Q: What is the target, and where does the binder sit?

A: It is an Amphi-Trp domain-containing protein, or possibly one domain of it. An 80-residue minibinder starts out against a target helix that mixes glutamates with hydrophobic side chains. Structures and outcomes here are all computed, so every statement about binding is a prediction.

Q: The target sequence is: MNRPTLPEEIPQYIADGLNRQDSDALHAIAAYAEELAEYQEAKVKAELEEDEEIVREESYEDPDRPDDVPGKACVTIKEINDNKYYYYQWRDGSRIKSKYKAPVSPSE

The starting binder, our first parent sequence, is: SNEDKLSTKEMAELGHLARLAIMAMRMAKRDGDSRLVDRALDKFFNLTQSYVDRGIMSESAMSDLQRRLLDILRAIEEAQ

Structure prediction before any mutation:
């Protein structure tokens, strides 16, 4: 029976902590680690799949619209790490394209 | 370099989106569905383009960052 090999993904200080635990604690840690991994993946999926708020349906009358953004583009709000931004967004064939417009001023 | 114009806030935004892309690639590798990777890459590319548009990142720095992220994702995809 050989001691398990430490995967490269696990930092040594974590391995040291695991090595101090008995088998009952290790079983609990494994179950919790699996649940935590699933939680983190669900958060990634939720953030990447979050529907963007549309604040304007088209941009024909937008004087600041760049030349490479069509008038049909809507304006959406995208949130990145707790910061909000306006983007132009439109369909170009099978692709959804977007272009940065401006920051959203905090409502407060 | 032009990256020196980025604030701590903007550096954190980049780090956040890069981490999302990395996690999305690992999920895609396990699940066989790359849609989340495409979404994460769009967000990262759009953020770097916004920095260029705002004059706080050069186009060459943007291209380098995008290439480096793609290289990281390819390495994850090819790993055992």
């Amino acid at each position: 029976m050989n001691r398990p090999t430490l995967p490269e993904e696990i930092p040594q200080y974590i391995a040291d902590g695991l090595n101090r635990q008995d088998s009952d604690a290790l079983h609990a840690i494994a179950a919790y680690a699996e649940e935590l991994a699933e939680y983190q993946e669900a958060k990634v999926k939720a953030e990447l799949e979050e529907d963007e708020e549309i604040v304007r349906e088209e941009s024909y009358e937008d004087p600041d619209r760049p030349d490479d953004v069509p008038g049909k583009a809507c304006v959406t709000i995208k949130e990145i790490n707790d910061n909000k931004y306006y983007y132009y967004q439109w369909r170009d064939g099978s692709r959804i394209k977007s272009k940065y417009k401006a920051p959203v001023s905090p409502s407060e | 370099s032009n990256e020196d114009k980025l604030s701590t806030k903007e550096m954190a935004e980049l780090g956040h989106l890069a981490r999302l892309a990395i996690m999305a690639m690992r999920m895609a590798k396990r699940d066989g569905d790359s849609r989340l990777v495409d979404r994460a890459l769009d967000k990262f590319f759009n953020l770097t383009q916004s920095y260029v548009d705002r004059g706080i990142m050069s186009e060459s720095a943007m291209s380098d960052l995008q290439r480096r992220l793609l290289d990281i994702l390819r390495a994850i995809e090819e790993a055992q």

What about isoleucine in place of the binder's Lys9, lysine for Glu13, phenylalanine for Ala24 and glutamate for Arg54?

A: Only Ala24 reaches the target, grazing its Leu48. Predicted affinity decreases sharply, and no reliable pose emerges. Phenylalanine may crowd the target helix, but no mutation is tested alone.

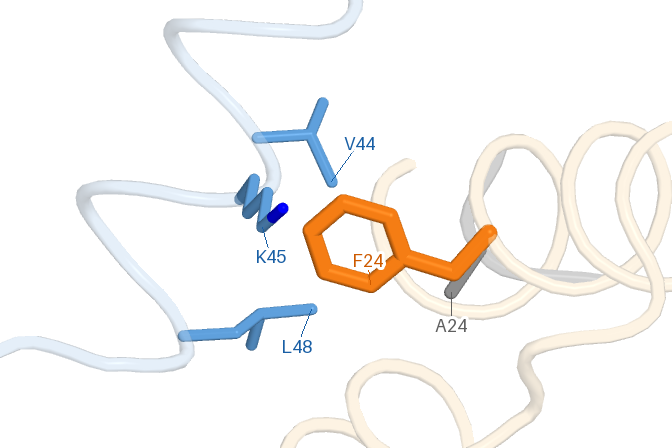
Phenylalanine for Ala24, overlaid on the parent's pose near Val44, Lys45 and Leu48, with the old side chain gray, the new orange and target residues blue. Throughout, dashed lines are the polar contacts of just the one model drawn; the text counts only contacts that most of the models share.

Q: Proline in place of Leu20, and valine for Leu36?

A: Both leucines rest on the target helix, sharing Leu48. The mutant is far less likely to bind, by the model, and has no dependable placement. Proline probably disrupts the binder's first helix, while valine shortens a packing side chain.

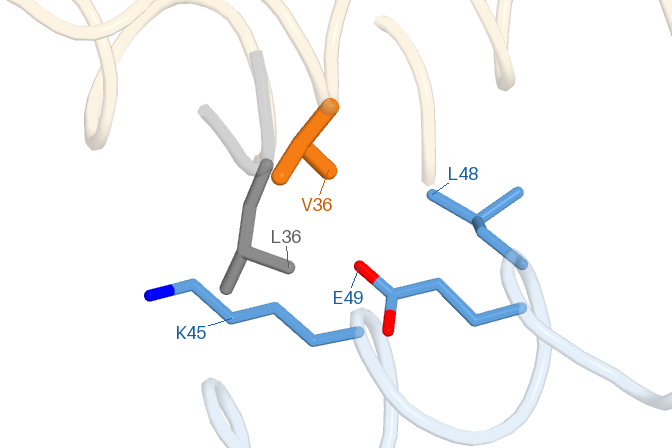
Valine for Leu36, beside target Lys45, Leu48 and Glu49.

Q: Tyrosine in place of Arg35, and alanine for Ser50?

A: Arg35 forms a salt bridge with target Glu49; Ser50 has no lasting partner. The modelled interaction gets stronger, making this the parent sequence. The binder shifts, setting Tyr35 against target Glu49 and Arg95, and Ala50 against Tyr85 and Tyr100. Broader packing may explain the gain.

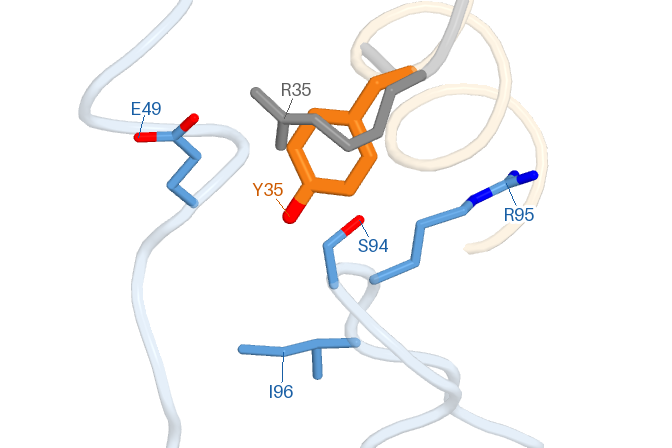
Tyrosine for Arg35 near target Glu49 and Arg95, with the old binder overlaid on the new pose.

Q: Lysine in place of His16, tyrosine for Met27, isoleucine for Leu47 and phenylalanine for Asp53?

A: On the target, His16 hydrogen-bonds to Glu47, Met27 covers Glu41 and Val44, Leu47 meets Ile80, and Asp53 hydrogen-bonds to Tyr100. Predicted affinity decreases greatly. Packing persists at 27, 47 and 53, but both hydrogen bonds disappear, a plausible cause.

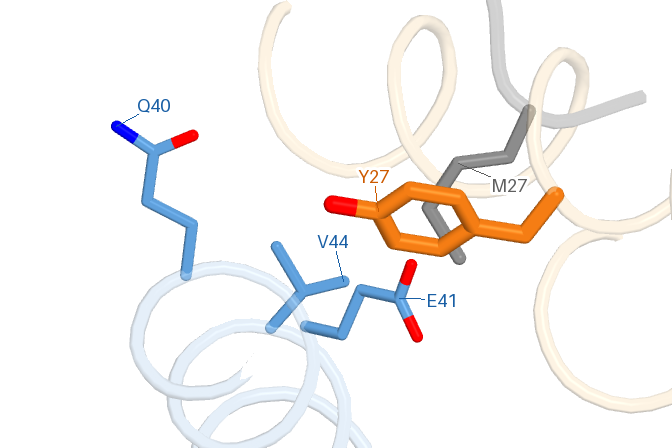
Tyrosine for Met27, beside target Gln40, Glu41 and Val44.

Q: Arginine in place of Asp42?

A: Asp42 only brushes target Ser98. The modelled interaction gets weaker. Arg42 reaches target Glu52 and Gln89, but the binder moves and loses Ile80 and Asn81, perhaps outweighing that gain.

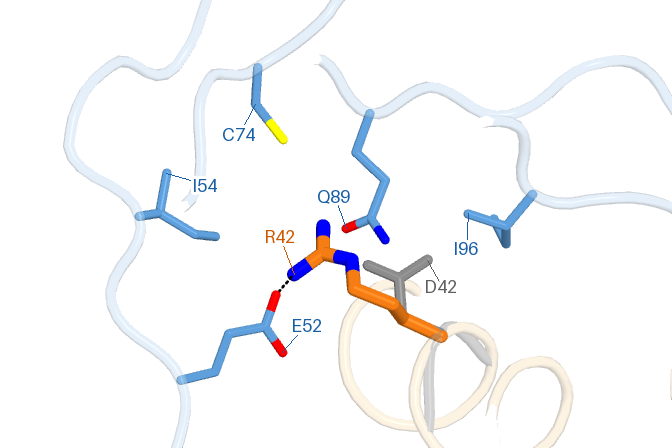
Arginine for Asp42 near target Glu52 and Gln89, with the old binder overlaid on the new pose.

Q: Asparagine in place of His16?

A: His16 both packs against and hydrogen-bonds to target Glu47. By the model, this mutant is much less likely to bind. Asparagine hardly reaches Glu47 and the pose shifts, suggesting that the histidine ring helps seat the binder.

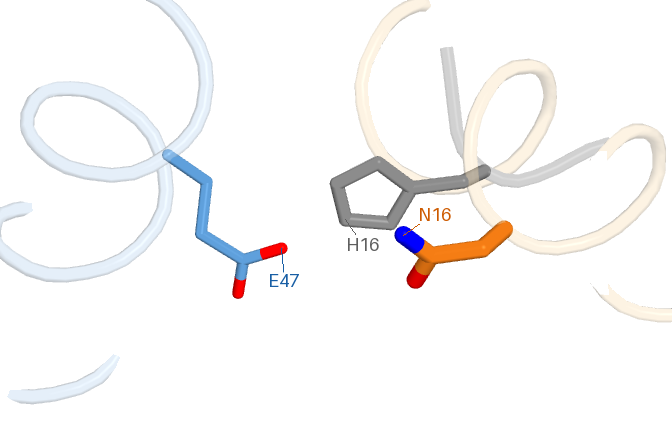
Asparagine for His16, beside target Glu47.

Q: Arginine in place of Lys43?

A: Lys43 lies against target Leu48, near the like-charged Lys78. Predicted affinity increases, and the mutation is carried forward. Arginine keeps that packing and adds hydrogen bonds to the backbone of target Glu47 and Leu48, probably helped by its branched tip.

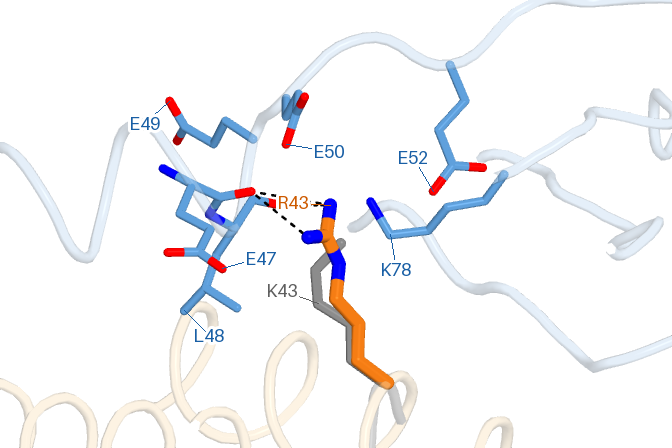
Arginine for Lys43, near target Glu47, Leu48 and Lys78.

Q: Arginine in place of Gln49?

A: Gln49 leans on target Tyr100. Predicted affinity decreases. Arginine keeps that contact, so the local packing offers no explanation, though hydrogen bonds to target Arg95 and Ser98 vanish elsewhere.

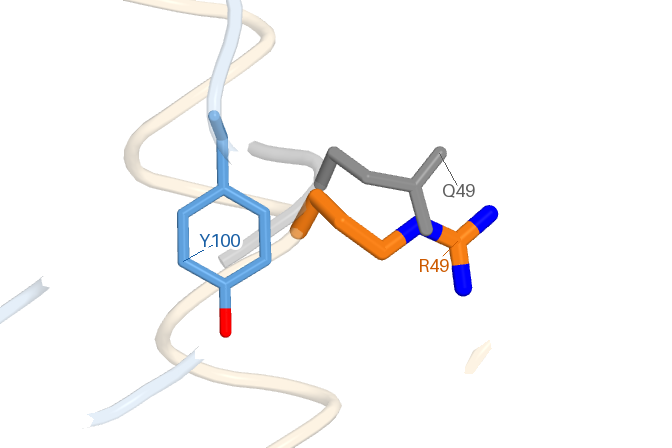
Arginine for Gln49, beside target Tyr100.

Q: Methionine in place of Glu13, isoleucine for Arg30, valine for Ala50 and threonine for Arg54?

A: Glu13 touches target Ile80, Arg30 pairs with Glu41, Ala50 meets Tyr85 and Tyr100, and Arg54 hydrogen-bonds to Tyr85. The modelled interaction gets weaker. Val50 still packs, but Met13 makes only glancing contact and positions 30 and 54 let go. Losing the arginines' polar contacts may be responsible.

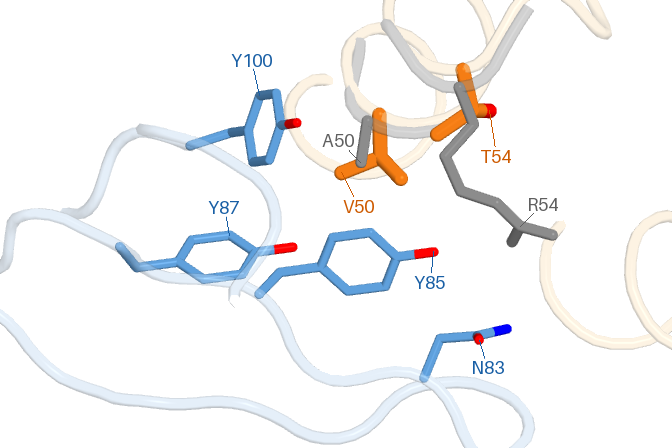
Valine for Ala50 and threonine for Arg54, near target Tyr85 and Tyr100.

Q: Arginine in place of both His16 and Tyr35, lysine for Arg39 and serine for Ala50?

A: His16 holds target Glu47, Tyr35 and Arg39 hydrogen-bond to the backbone of Ile96 and Leu48 respectively, and Ala50 sits against the target tyrosines. Binding becomes far less likely, by the model. The new arginines form salt bridges with target Glu47 and Glu49, which apparently cannot replace the lost backbone bonds and packing.

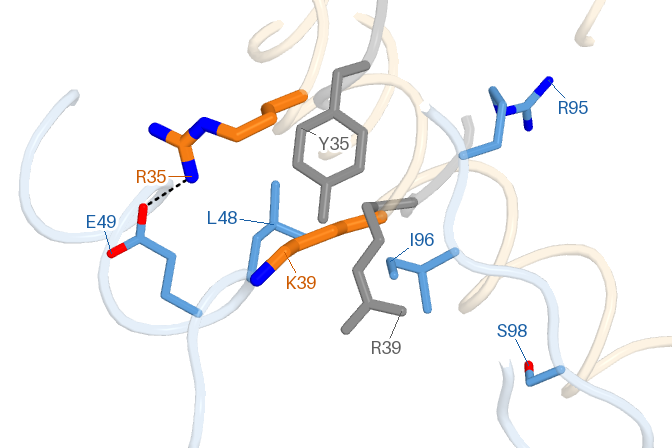
Lysine for Arg39 and arginine for Tyr35, near target Leu48, Glu49 and Ile96.

Q: Arginine in place of both Asp42 and Gln49, lysine for Arg43 and leucine for Arg54?

A: Asp42 and Arg43 hydrogen-bond to the target backbone, while Gln49 and Arg54 contact its Tyr100 and Tyr85. Predicted affinity increases, so this becomes the parent sequence, with lysine restored at 43.

The binder settles differently. Arg42 pairs with target Glu53 and Glu79, Lys43 meets Leu48, Glu50 and Glu53, Arg49 rests on Val104 and Ser105, and Leu54 on Arg56. The binder's Lys9 and Glu10 also gain salt bridges. Each new arginine lowers predicted affinity when tried alone, so their value seems to depend on this combination and pose.

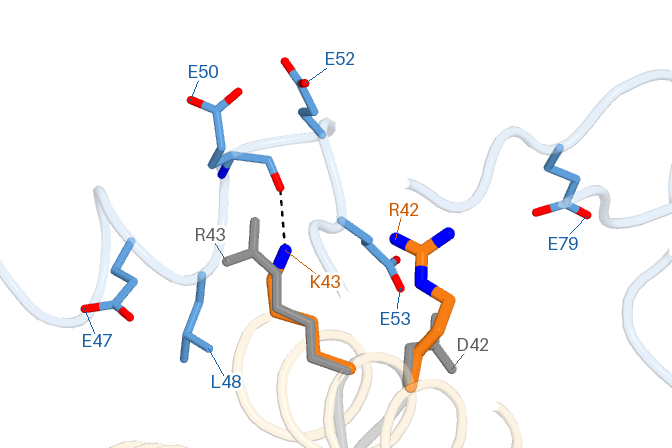
Lysine for Arg43 and arginine for Asp42 near target Leu48, Glu53 and Glu79, with the old binder overlaid on the new pose.

Q: Alanine in place of Glu10, valine for Leu36, lysine for Asn46 and phenylalanine for Arg49?

A: Glu10 pairs with target Arg56, Leu36 covers Lys45 and Leu48, Asn46 hydrogen-bonds to Glu53 and Lys84, and Arg49 contacts Val104 and Ser105. The modelled interaction gets much weaker, leaving no trustworthy pose. Repulsion between Lys46 and target Lys84 is one possible contributor.

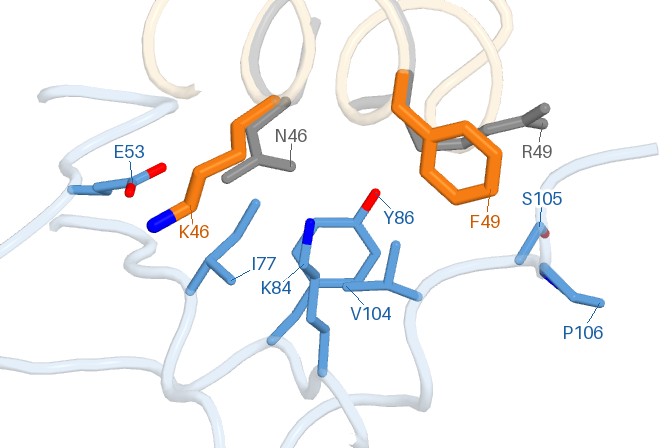
Lysine for Asn46 and phenylalanine for Arg49, overlaid on the parent's pose near target Glu53, Lys84 and Val104.

Q: Glutamine in place of Arg30, and leucine for Arg49?

A: Arg30 bridges to target Glu41, and Arg49 lies along Val104 and Ser105. Predicted affinity decreases steeply. Both replacements merely skim the target, so lost charge or reach could matter at either position.

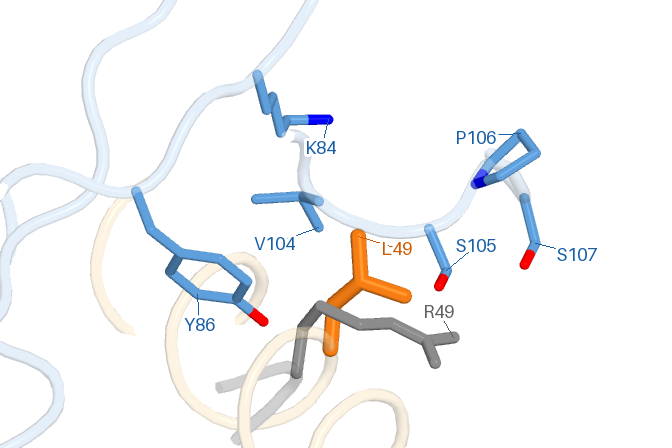
Leucine for Arg49, near target Lys84, Val104 and Ser107.

Q: Valine in place of Leu36, serine for both Asn46 and Ala50, and histidine for Arg49?

A: Leu36 covers target Lys45 and Leu48, Asn46 bonds to Glu53 and Lys84, Arg49 meets Val104 and Ser105, and Ala50 fits against Val55 and Tyr86. The model makes binding much less likely. Val36 nearly loses contact, the other positions change partners, and the salt bridges to target Arg56 and Glu57 break. Smaller or more polar replacements may fail to hold the pose.

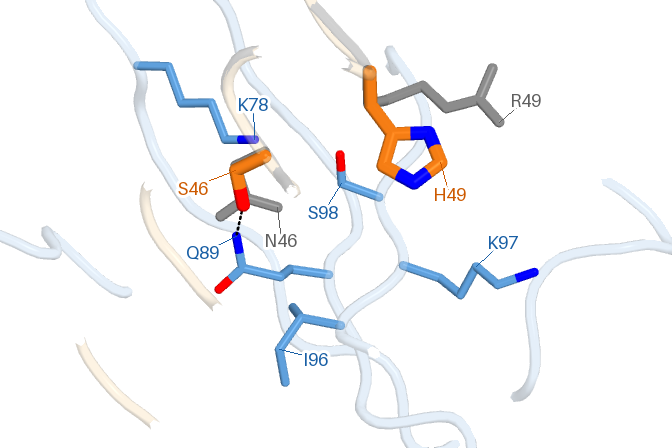
Serine for Asn46 and histidine for Arg49 near target Lys78, Gln89 and Ser98, with the old binder overlaid on the new pose.

Q: Isoleucine in place of Met27, and glycine for Ala50?

A: Met27 spans target Glu41 and Val44; Ala50 contacts Val55 and Tyr86. The modelled interaction gets far weaker. Isoleucine loses Val44 and glycine scarcely reaches its neighbours, so thinner packing is a likely cause. Glycine may also loosen the binder's helix.

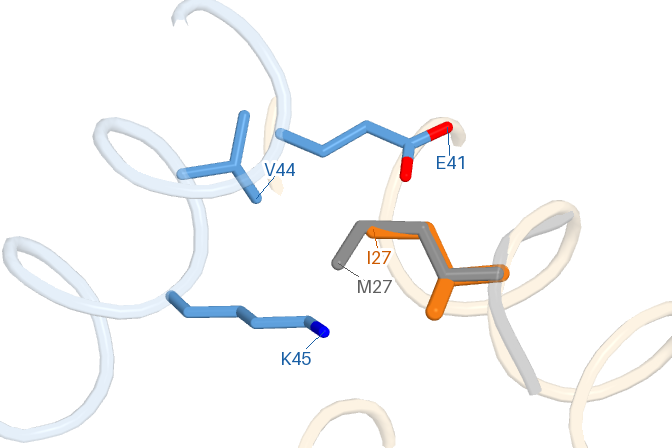
Isoleucine for Met27, beside target Glu41, Val44 and Lys45.

Q: Glutamate in place of Leu20?

A: Leu20 nestles among target Val44, Glu47 and Leu48. Predicted affinity decreases drastically, with no convincing pose. This probably reflects putting a negative charge on a hydrophobic patch beside another glutamate.

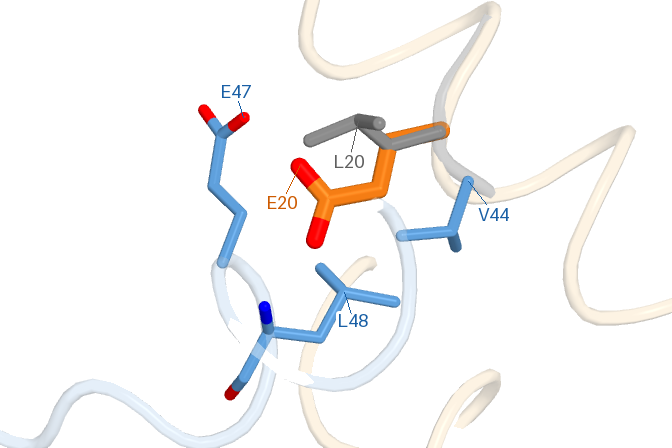
Glutamate for Leu20, overlaid on the parent's pose near target Val44, Glu47 and Leu48.

Q: Methionine in place of Arg30, phenylalanine for both Leu36 and Asn46, and glutamine for Leu54?

A: Arg30 and Asn46 make polar contacts with target Glu41, Glu53 and Lys84, while the leucines pack against Lys45, Leu48 and Arg56. This mutant is far less likely to bind, by the model, and its placement is uncertain. Lost polar bonds and bulky rings could both contribute.

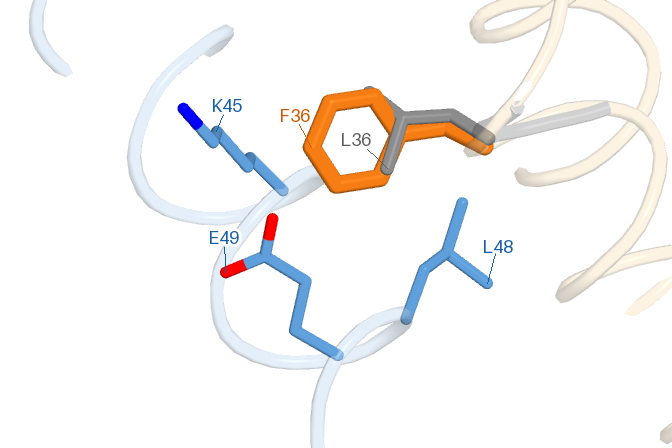
Phenylalanine for Leu36, overlaid on the parent's pose near target Lys45, Leu48 and Glu49.

Q: Phenylalanine in place of Arg42?

A: Arg42 forms salt bridges with target Glu53 and Glu79. The modelled interaction gets much weaker. Phenylalanine lies against target Glu53 and Lys84 but offers no charge, which this pose appears to need here.

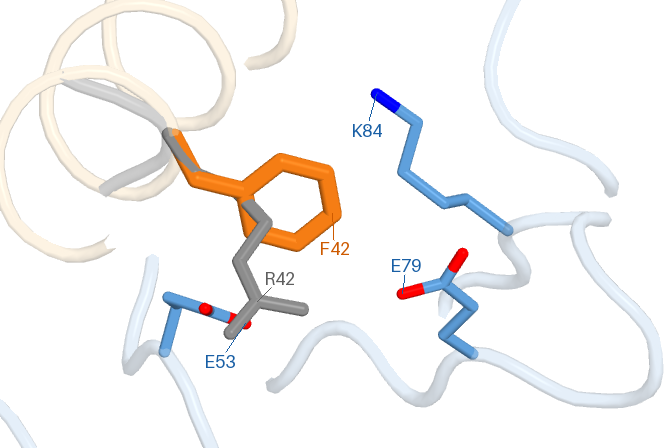
Phenylalanine for Arg42, near target Glu53, Glu79 and Lys84.

Q: Which design is best overall?

A: The one carrying Tyr35, Arg42, Arg49, Ala50 and Leu54. Its modelled interface is confident, and it is predicted to be far more likely to bind than the start.

Its sequence is: SNEDKLSTKEMAELGHLARLAIMAMRMAKRDGDSYLVDRALRKFFNLTRAYVDLGIMSESAMSDLQRRLLDILRAIEEAQ

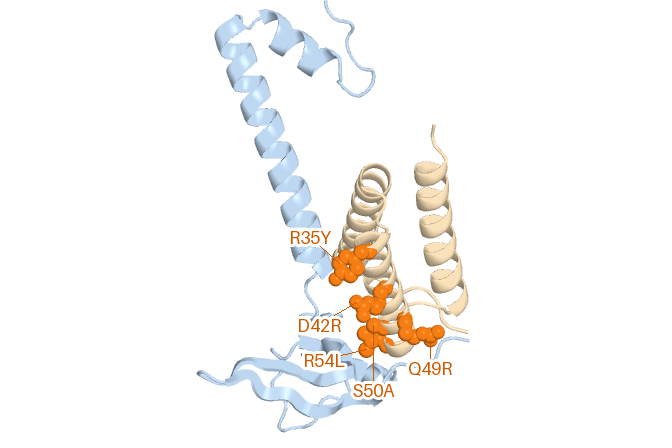
The final complex, with the target pale blue, the binder pale orange and side chains differing from the start as orange spheres.

Q: What does this target want from a binder?

A: The predictions favor hydrophobic packing edged with well-placed polar groups. Single mutations give the clearest evidence: leucine at binder position 20 against target Val44 and Leu48, histidine at 16 for Glu47, and, in the final pose, arginine at 42 for Glu53 and Glu79.

Combined mutations suggest keeping the binder's Met27 and Leu36 on the target helix, Arg30 opposite Glu41, Arg39 bonding to the backbone around Leu48, Asn46 between Glu53 and Lys84, a long Arg49 along Val104, and a small, nonpolar Ala50 against Val55 and Tyr86.

The predictions disfavor acid or proline at 20, shortened packing side chains, and hydrophobic replacements for these polar anchors. An added salt bridge is no guarantee of higher predicted affinity when it costs contacts elsewhere.